# A minibinder and a transposase zinc-finger protein

## The starting design

The starting design is a 94-residue minibinder against the transposase IS204/IS1001/IS1096/IS1165 zinc-finger domain-containing protein from Bacillota. All structures and binding changes here are computed, and none is confirmed by experiment.

Target: MEELITLLDENLVCTSTDISADFIRFSVASTRKECVCPSCQQVSSRIHSRYSRNFQNLPIQDKKVVIILSNRKMFCDNASCHRTTFTETFPFLDNKAKKTRRLKETILEVSLTQSSVSAAAYLSQHVVDVKKSTICNYQKKKSTVHK

Starting binder: QTLEEAALDYVYDWFRLYEEDEYAEIVNAAIEKLVSLPADAPDEEMKRVLDEGMQLYFKEETDPEYAQPREFYFKHKDEDLALVVEFIRKFRAQ

The binder's helix 1 lies against target strand residues, including Lys73, Thr85 and Thr87, and reaches Lys96. The following loop sets Tyr18, Glu19 and Glu20 beside the target's lysine-rich Lys96–Lys99 loop, where binder Glu65 and Tyr66 join them. Helix 4 rests on target His82 and Arg83.

Each round mutates the parent sequence, meaning the best design so far.

## Round 1: Arg16 to Gln and Asp21 to Ser

In silico, Arg16 to Gln with Asp21 to Ser improves affinity over the parent sequence. Both lie in the loop after helix 1. Gln16 keeps arginine's packing against target Tyr51, while position 21 goes from grazing target Asn137 to making a backbone hydrogen bond with it. That bond may help, as may removing a positive charge near a basic surface, but the effects cannot be separated. Both mutations carry forward.

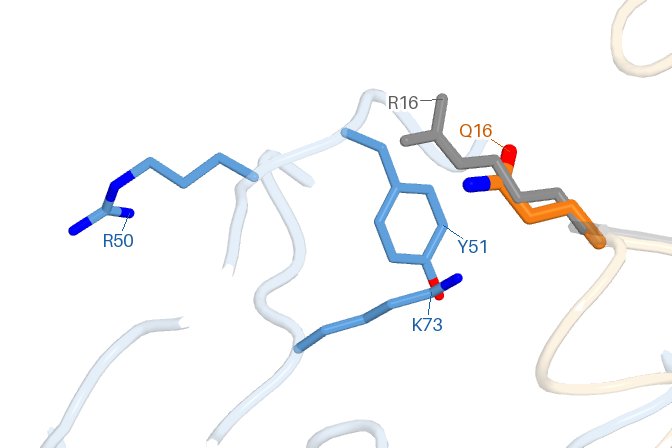
Arg16 to Gln, with the old side chain gray, the new one orange, and target Arg50, Tyr51 and Lys73 blue. Only one of the repeated predictions is pictured each time, with dashes for its possible hydrogen bonds; the description keeps to bonds found in a majority of the models.

## Round 2: Glu20 to Lys

Glu20 to Lys is predicted to weaken binding greatly. The loop glutamate hydrogen-bonds to target Tyr138 and the backbone of Lys98. The variant cannot be placed reliably, so its contacts are unknown, but repulsion from the target's lysines is a likely cause. Glu20 stays.

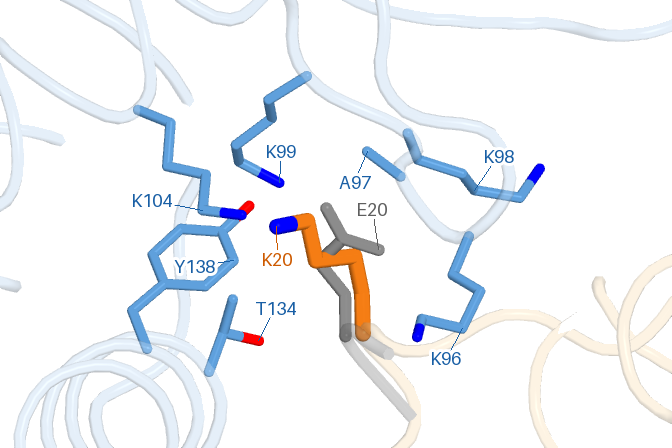
Glu20 to Lys, overlaid on the parent's pose, near target Lys98, Lys99 and Tyr138.

## Round 3: Tyr18 to Asp

With the parent sequence as baseline, Tyr18 to Asp lowers predicted affinity. Tyrosine spreads across target Lys96, Ala97 and Lys98, whereas aspartate reaches only Lys98, and binder Glu20 loses its hold on Ala97 and Lys98. Negative charge apparently cannot replace a ring's broad surface here. Tyr18 stays.

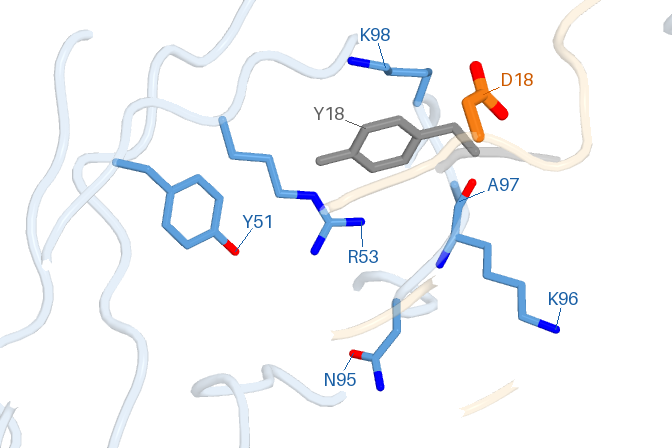
Tyr18 to Asp beside target Lys96, Ala97 and Lys98.

## Round 4: Glu19 to Lys and Glu25 to Asp

Versus the parent sequence, the variant with Glu19 to Lys and Glu25 to Asp is predicted to be much the weaker binder. Glu19 pairs backbones with target Lys96 and forms salt bridges to Lys104 and Lys141, while Glu25, in helix 2, has no lasting contact. The variant's pose is uncertain. Charge reversal is the likelier culprit, though it is not tested alone. Neither mutation is kept.

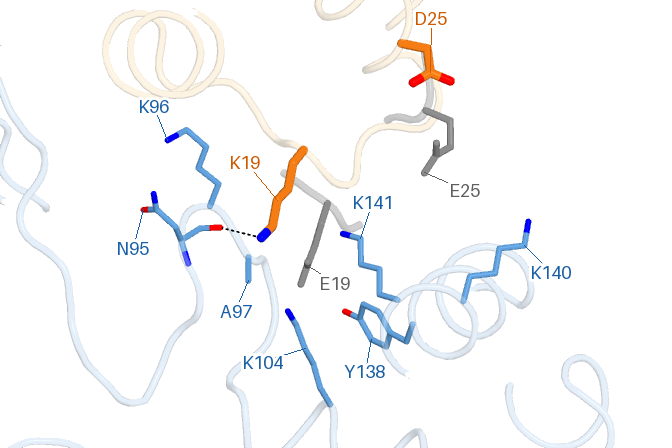
Glu19 to Lys and Glu25 to Asp, with target Lys96, Lys104 and Lys141.

## Round 5: Gln94 to Asn

For Gln94 to Asn, we'd expect binding on par with the parent's. The terminal glutamine only brushes target His82 in this parent, so the shorter amide probably loses little by falling out of contact. Gln94 stays.

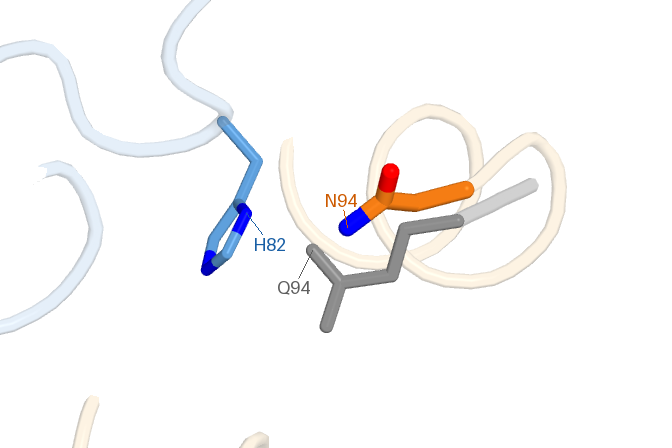
Gln94 to Asn near target His82.

## Round 6: Leu8 to Asn

Computed affinity rises over the parent's with Leu8 to Asn. Leucine in helix 1 makes no persistent target contact, but asparagine hydrogen-bonds to target Lys96. An amide oxygen can accept a bond from lysine as a hydrocarbon cannot, which plausibly explains the gain. Asn8 carries forward.

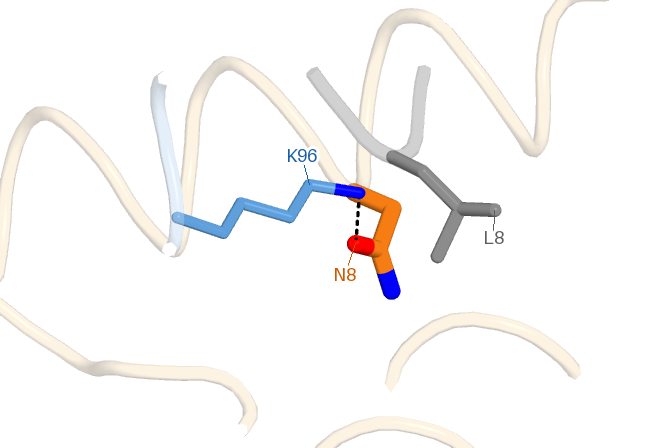
Leu8 to Asn beside target Lys96.

## Round 7: Lys90 to Arg

Lys90 to Arg strengthens modelled binding. This helix 4 position still leans on target His82 and now hydrogen-bonds to the backbone of Ala79 and Cys81. Arginine's broad guanidinium group seems better suited to reaching backbone carbonyls than lysine's amine. Arg90 carries forward.

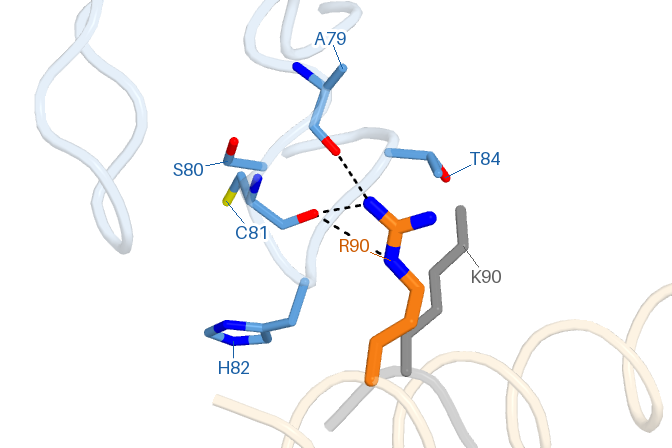
Lys90 to Arg beside target Ala79, Cys81 and His82.

## Round 8: Trp14 to Ile

Relative to the parent sequence, Trp14 to Ile raises predicted affinity. The backbone hydrogen bond to target Lys73 survives, although packing against Thr85 goes. Nearby, binder Tyr10 gains contact with target Arg83 and a bond to the Thr84 backbone, and binder Asp13 bonds to the Thr87 backbone. The smaller side chain may let helix 1 settle more closely. Ile14 carries forward.

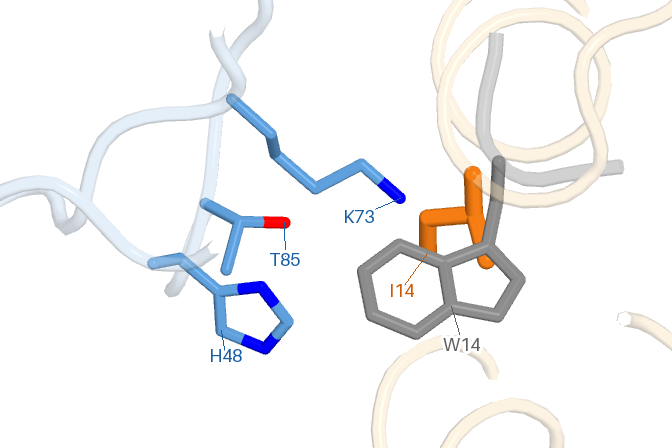
Trp14 to Ile near target His48, Lys73 and Thr85.

## Round 9: Tyr10 to Gln and Tyr12 to Arg

Against the parent, Tyr10 to Gln with Tyr12 to Arg is expected to give a far weaker binder. Both helix 1 positions keep their partners, and Gln10 even adds a bond to the target's Thr85 backbone. However, binder Asn8 and Tyr18 lose contact with target Lys96. Arg12 may repel that lysine, or either ring may matter; the pair leaves this unresolved. Both tyrosines stay.

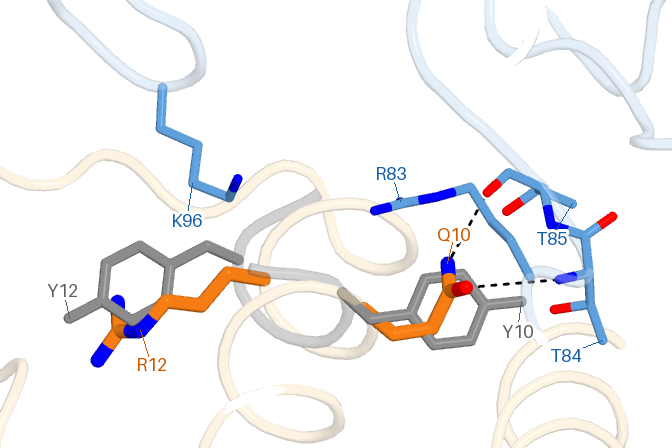
Tyr10 to Gln and Tyr12 to Arg, with target Arg83, Thr84, Thr85 and Lys96.

## Round 10: Arg90 to Tyr

For Arg90 to Tyr, we'd expect much weaker binding than the parent's. Tyrosine still touches target His82 but loses the bond to the Cys81 backbone. Binder Tyr10 and Asp13 also lose their bonds to the target backbone, suggesting that the ring disturbs how helix 1 sits. Arg90 stays.

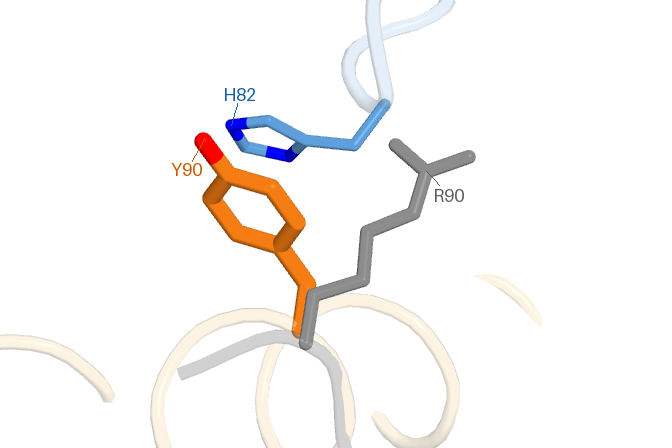
Arg90 to Tyr beside target His82, with the parent overlaid on the new pose.

## Round 11: Arg90 to Asn

In silico, affinity declines from the parent's with Arg90 to Asn. Again, contact with target His82 remains while the Cys81 bond disappears. Asparagine is polar but probably too short to reach, so it is not kept.

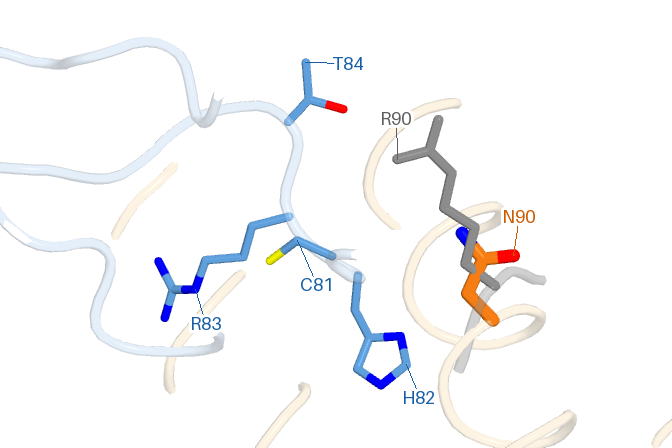
Arg90 to Asn near target Cys81 and His82.

## Round 12: Glu20 to Asp

Glu20 to Asp is predicted to weaken binding. Aspartate keeps the bond to target Tyr138 and gains a salt bridge to Lys99, but gives up packing against Ala97 and Lys98 and the bond to the Lys98 backbone. Reach appears to matter alongside charge. Glu20 stays.

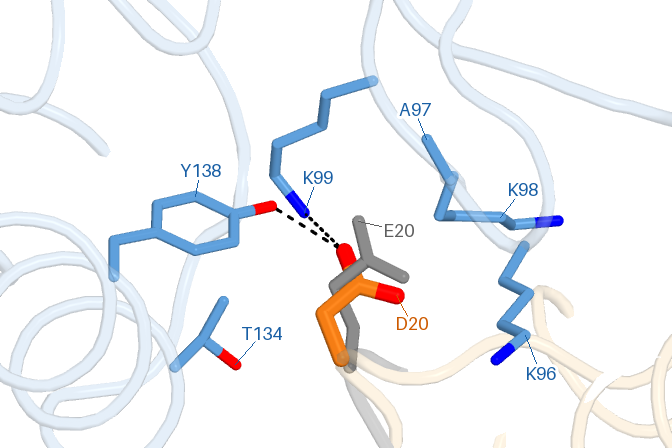
Glu20 to Asp among target Ala97, Lys98, Lys99 and Tyr138.

## Round 13: Leu17 to Trp

Taking the parent as baseline, Leu17 to Trp sharply lowers computed affinity. Either residue only skims target Lys96, so direct contacts do not explain the drop. Binder Glu20 trades its contact with target Ala97 and its Lys98 backbone bond for a Lys99 salt bridge, hinting that the bulky indole reshapes the loop. Leu17 stays.

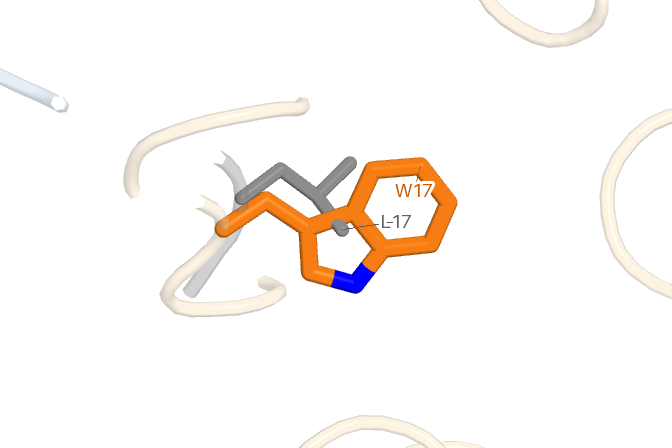
Leu17 to Trp, with no target residue close enough to draw.

## Round 14: Tyr18 to Trp

Versus the parent sequence, the Tyr18 to Trp variant is modelled as the weaker binder. Tryptophan retains target Ala97 and Lys98 but loses Arg53 and Lys96. Since aspartate also falls short, this site seems to favor tyrosine's particular size and shape. Tyr18 stays.

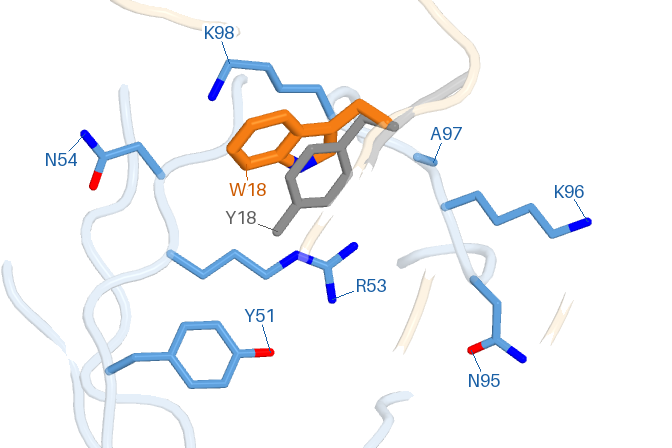
Tyr18 to Trp among target Arg53, Lys96, Ala97 and Lys98.

## Round 15: Asp9 to Met and Glu65 to Gln

With Asp9 to Met and Glu65 to Gln, we'd expect weaker binding than the parent's. Position 9 in helix 1 loses its salt bridge to target Lys96. Loop position 65 loses its bridge to Lys98, though it gains a hydrogen bond to target Gln56. Lost charge pairing is a plausible cause, with each mutation's share unknown. Neither is kept.

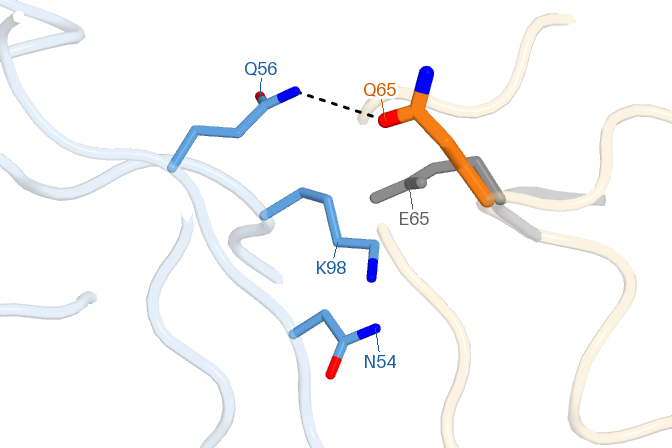
Glu65 to Gln near target Asn54, Gln56 and Lys98.

## Round 16: Tyr66 to Leu

Computed affinity with Tyr66 to Leu is about level with the parent's. Both loop side chains rest against target Lys98, suggesting that this contact needs no aromatic ring. The parent keeps Tyr66.

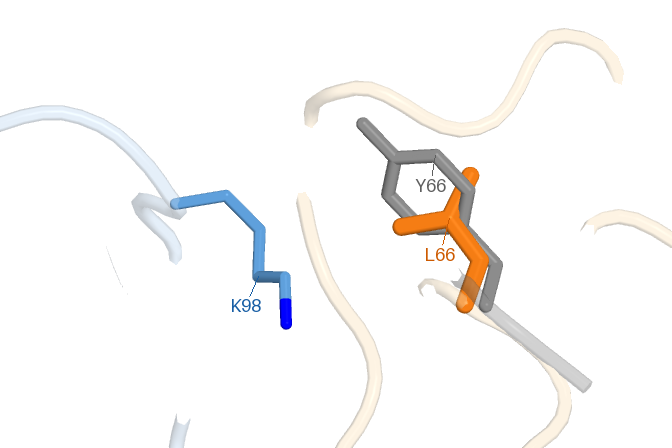
Tyr66 to Leu beside target Lys98.

## Round 17: Asp13 to Glu and Tyr18 to Asp

Together, Asp13 to Glu and Tyr18 to Asp weaken predicted binding. Glu13 preserves the salt bridge to target Arg83 and the bonds to Thr87, adding contact with Phe86. Asp18 again touches only target Lys98. Its unfavorable result alone in round 3 suggests it could account for the decline, leaving Glu13's effect uncertain. Neither is kept.

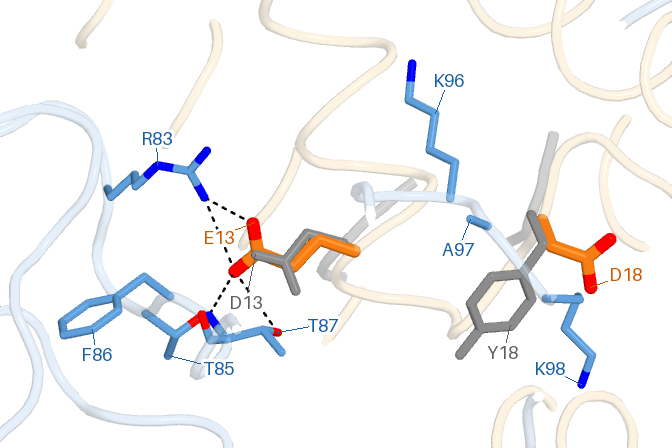
Asp13 to Glu and Tyr18 to Asp, with target Arg83, Phe86, Thr87 and Lys98.

## The final design

The best design is the round 8 variant, combining Leu8 to Asn, Trp14 to Ile, Arg16 to Gln, Asp21 to Ser and Lys90 to Arg. It is predicted to bind far better than the start, with a confidently modelled interface.

Final binder: QTLEEAANDYVYDIFQLYEESEYAEIVNAAIEKLVSLPADAPDEEMKRVLDEGMQLYFKEETDPEYAQPREFYFKHKDEDLALVVEFIRRFRAQ

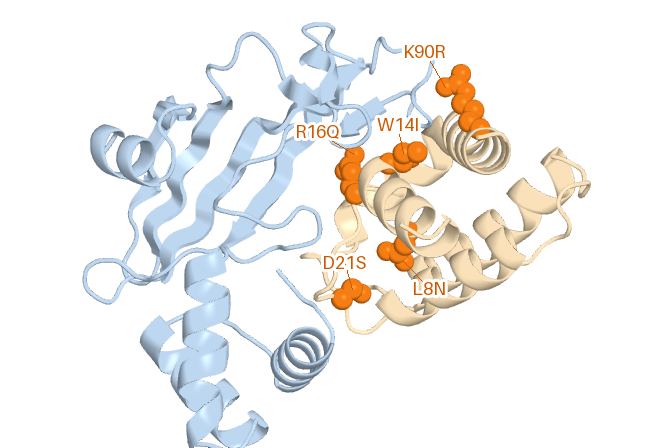
The final complex, with the target pale blue, the binder pale orange and the changed side chains as orange spheres.

## What this target wants

The predictions favor acidic side chains facing the target's basic residues: binder Asp9 at Lys96, Asp13 at Arg83, Glu19 at Lys104 and Lys141, and Glu65 at Lys98. Fit counts too. Position 20 prefers glutamate, long enough to link target Tyr138 and the Lys98 backbone, and position 18 prefers tyrosine to aspartate or tryptophan.

On the binder's helices, they favor a hydrogen-bonding asparagine at 8, isoleucine over tryptophan at 14, and arginine at 90 to reach the target backbone beside His82. Binder Gln16 with Ser21, and Tyr10 with Tyr12, are supported only as pairs. Positions 66 and 94 tolerate the substitutions tried.

The predictions argue against putting lysine in the binder's acidic loop, adding bulk at 17, or replacing Arg90 with a residue that touches target His82 without bonding to the neighboring backbone.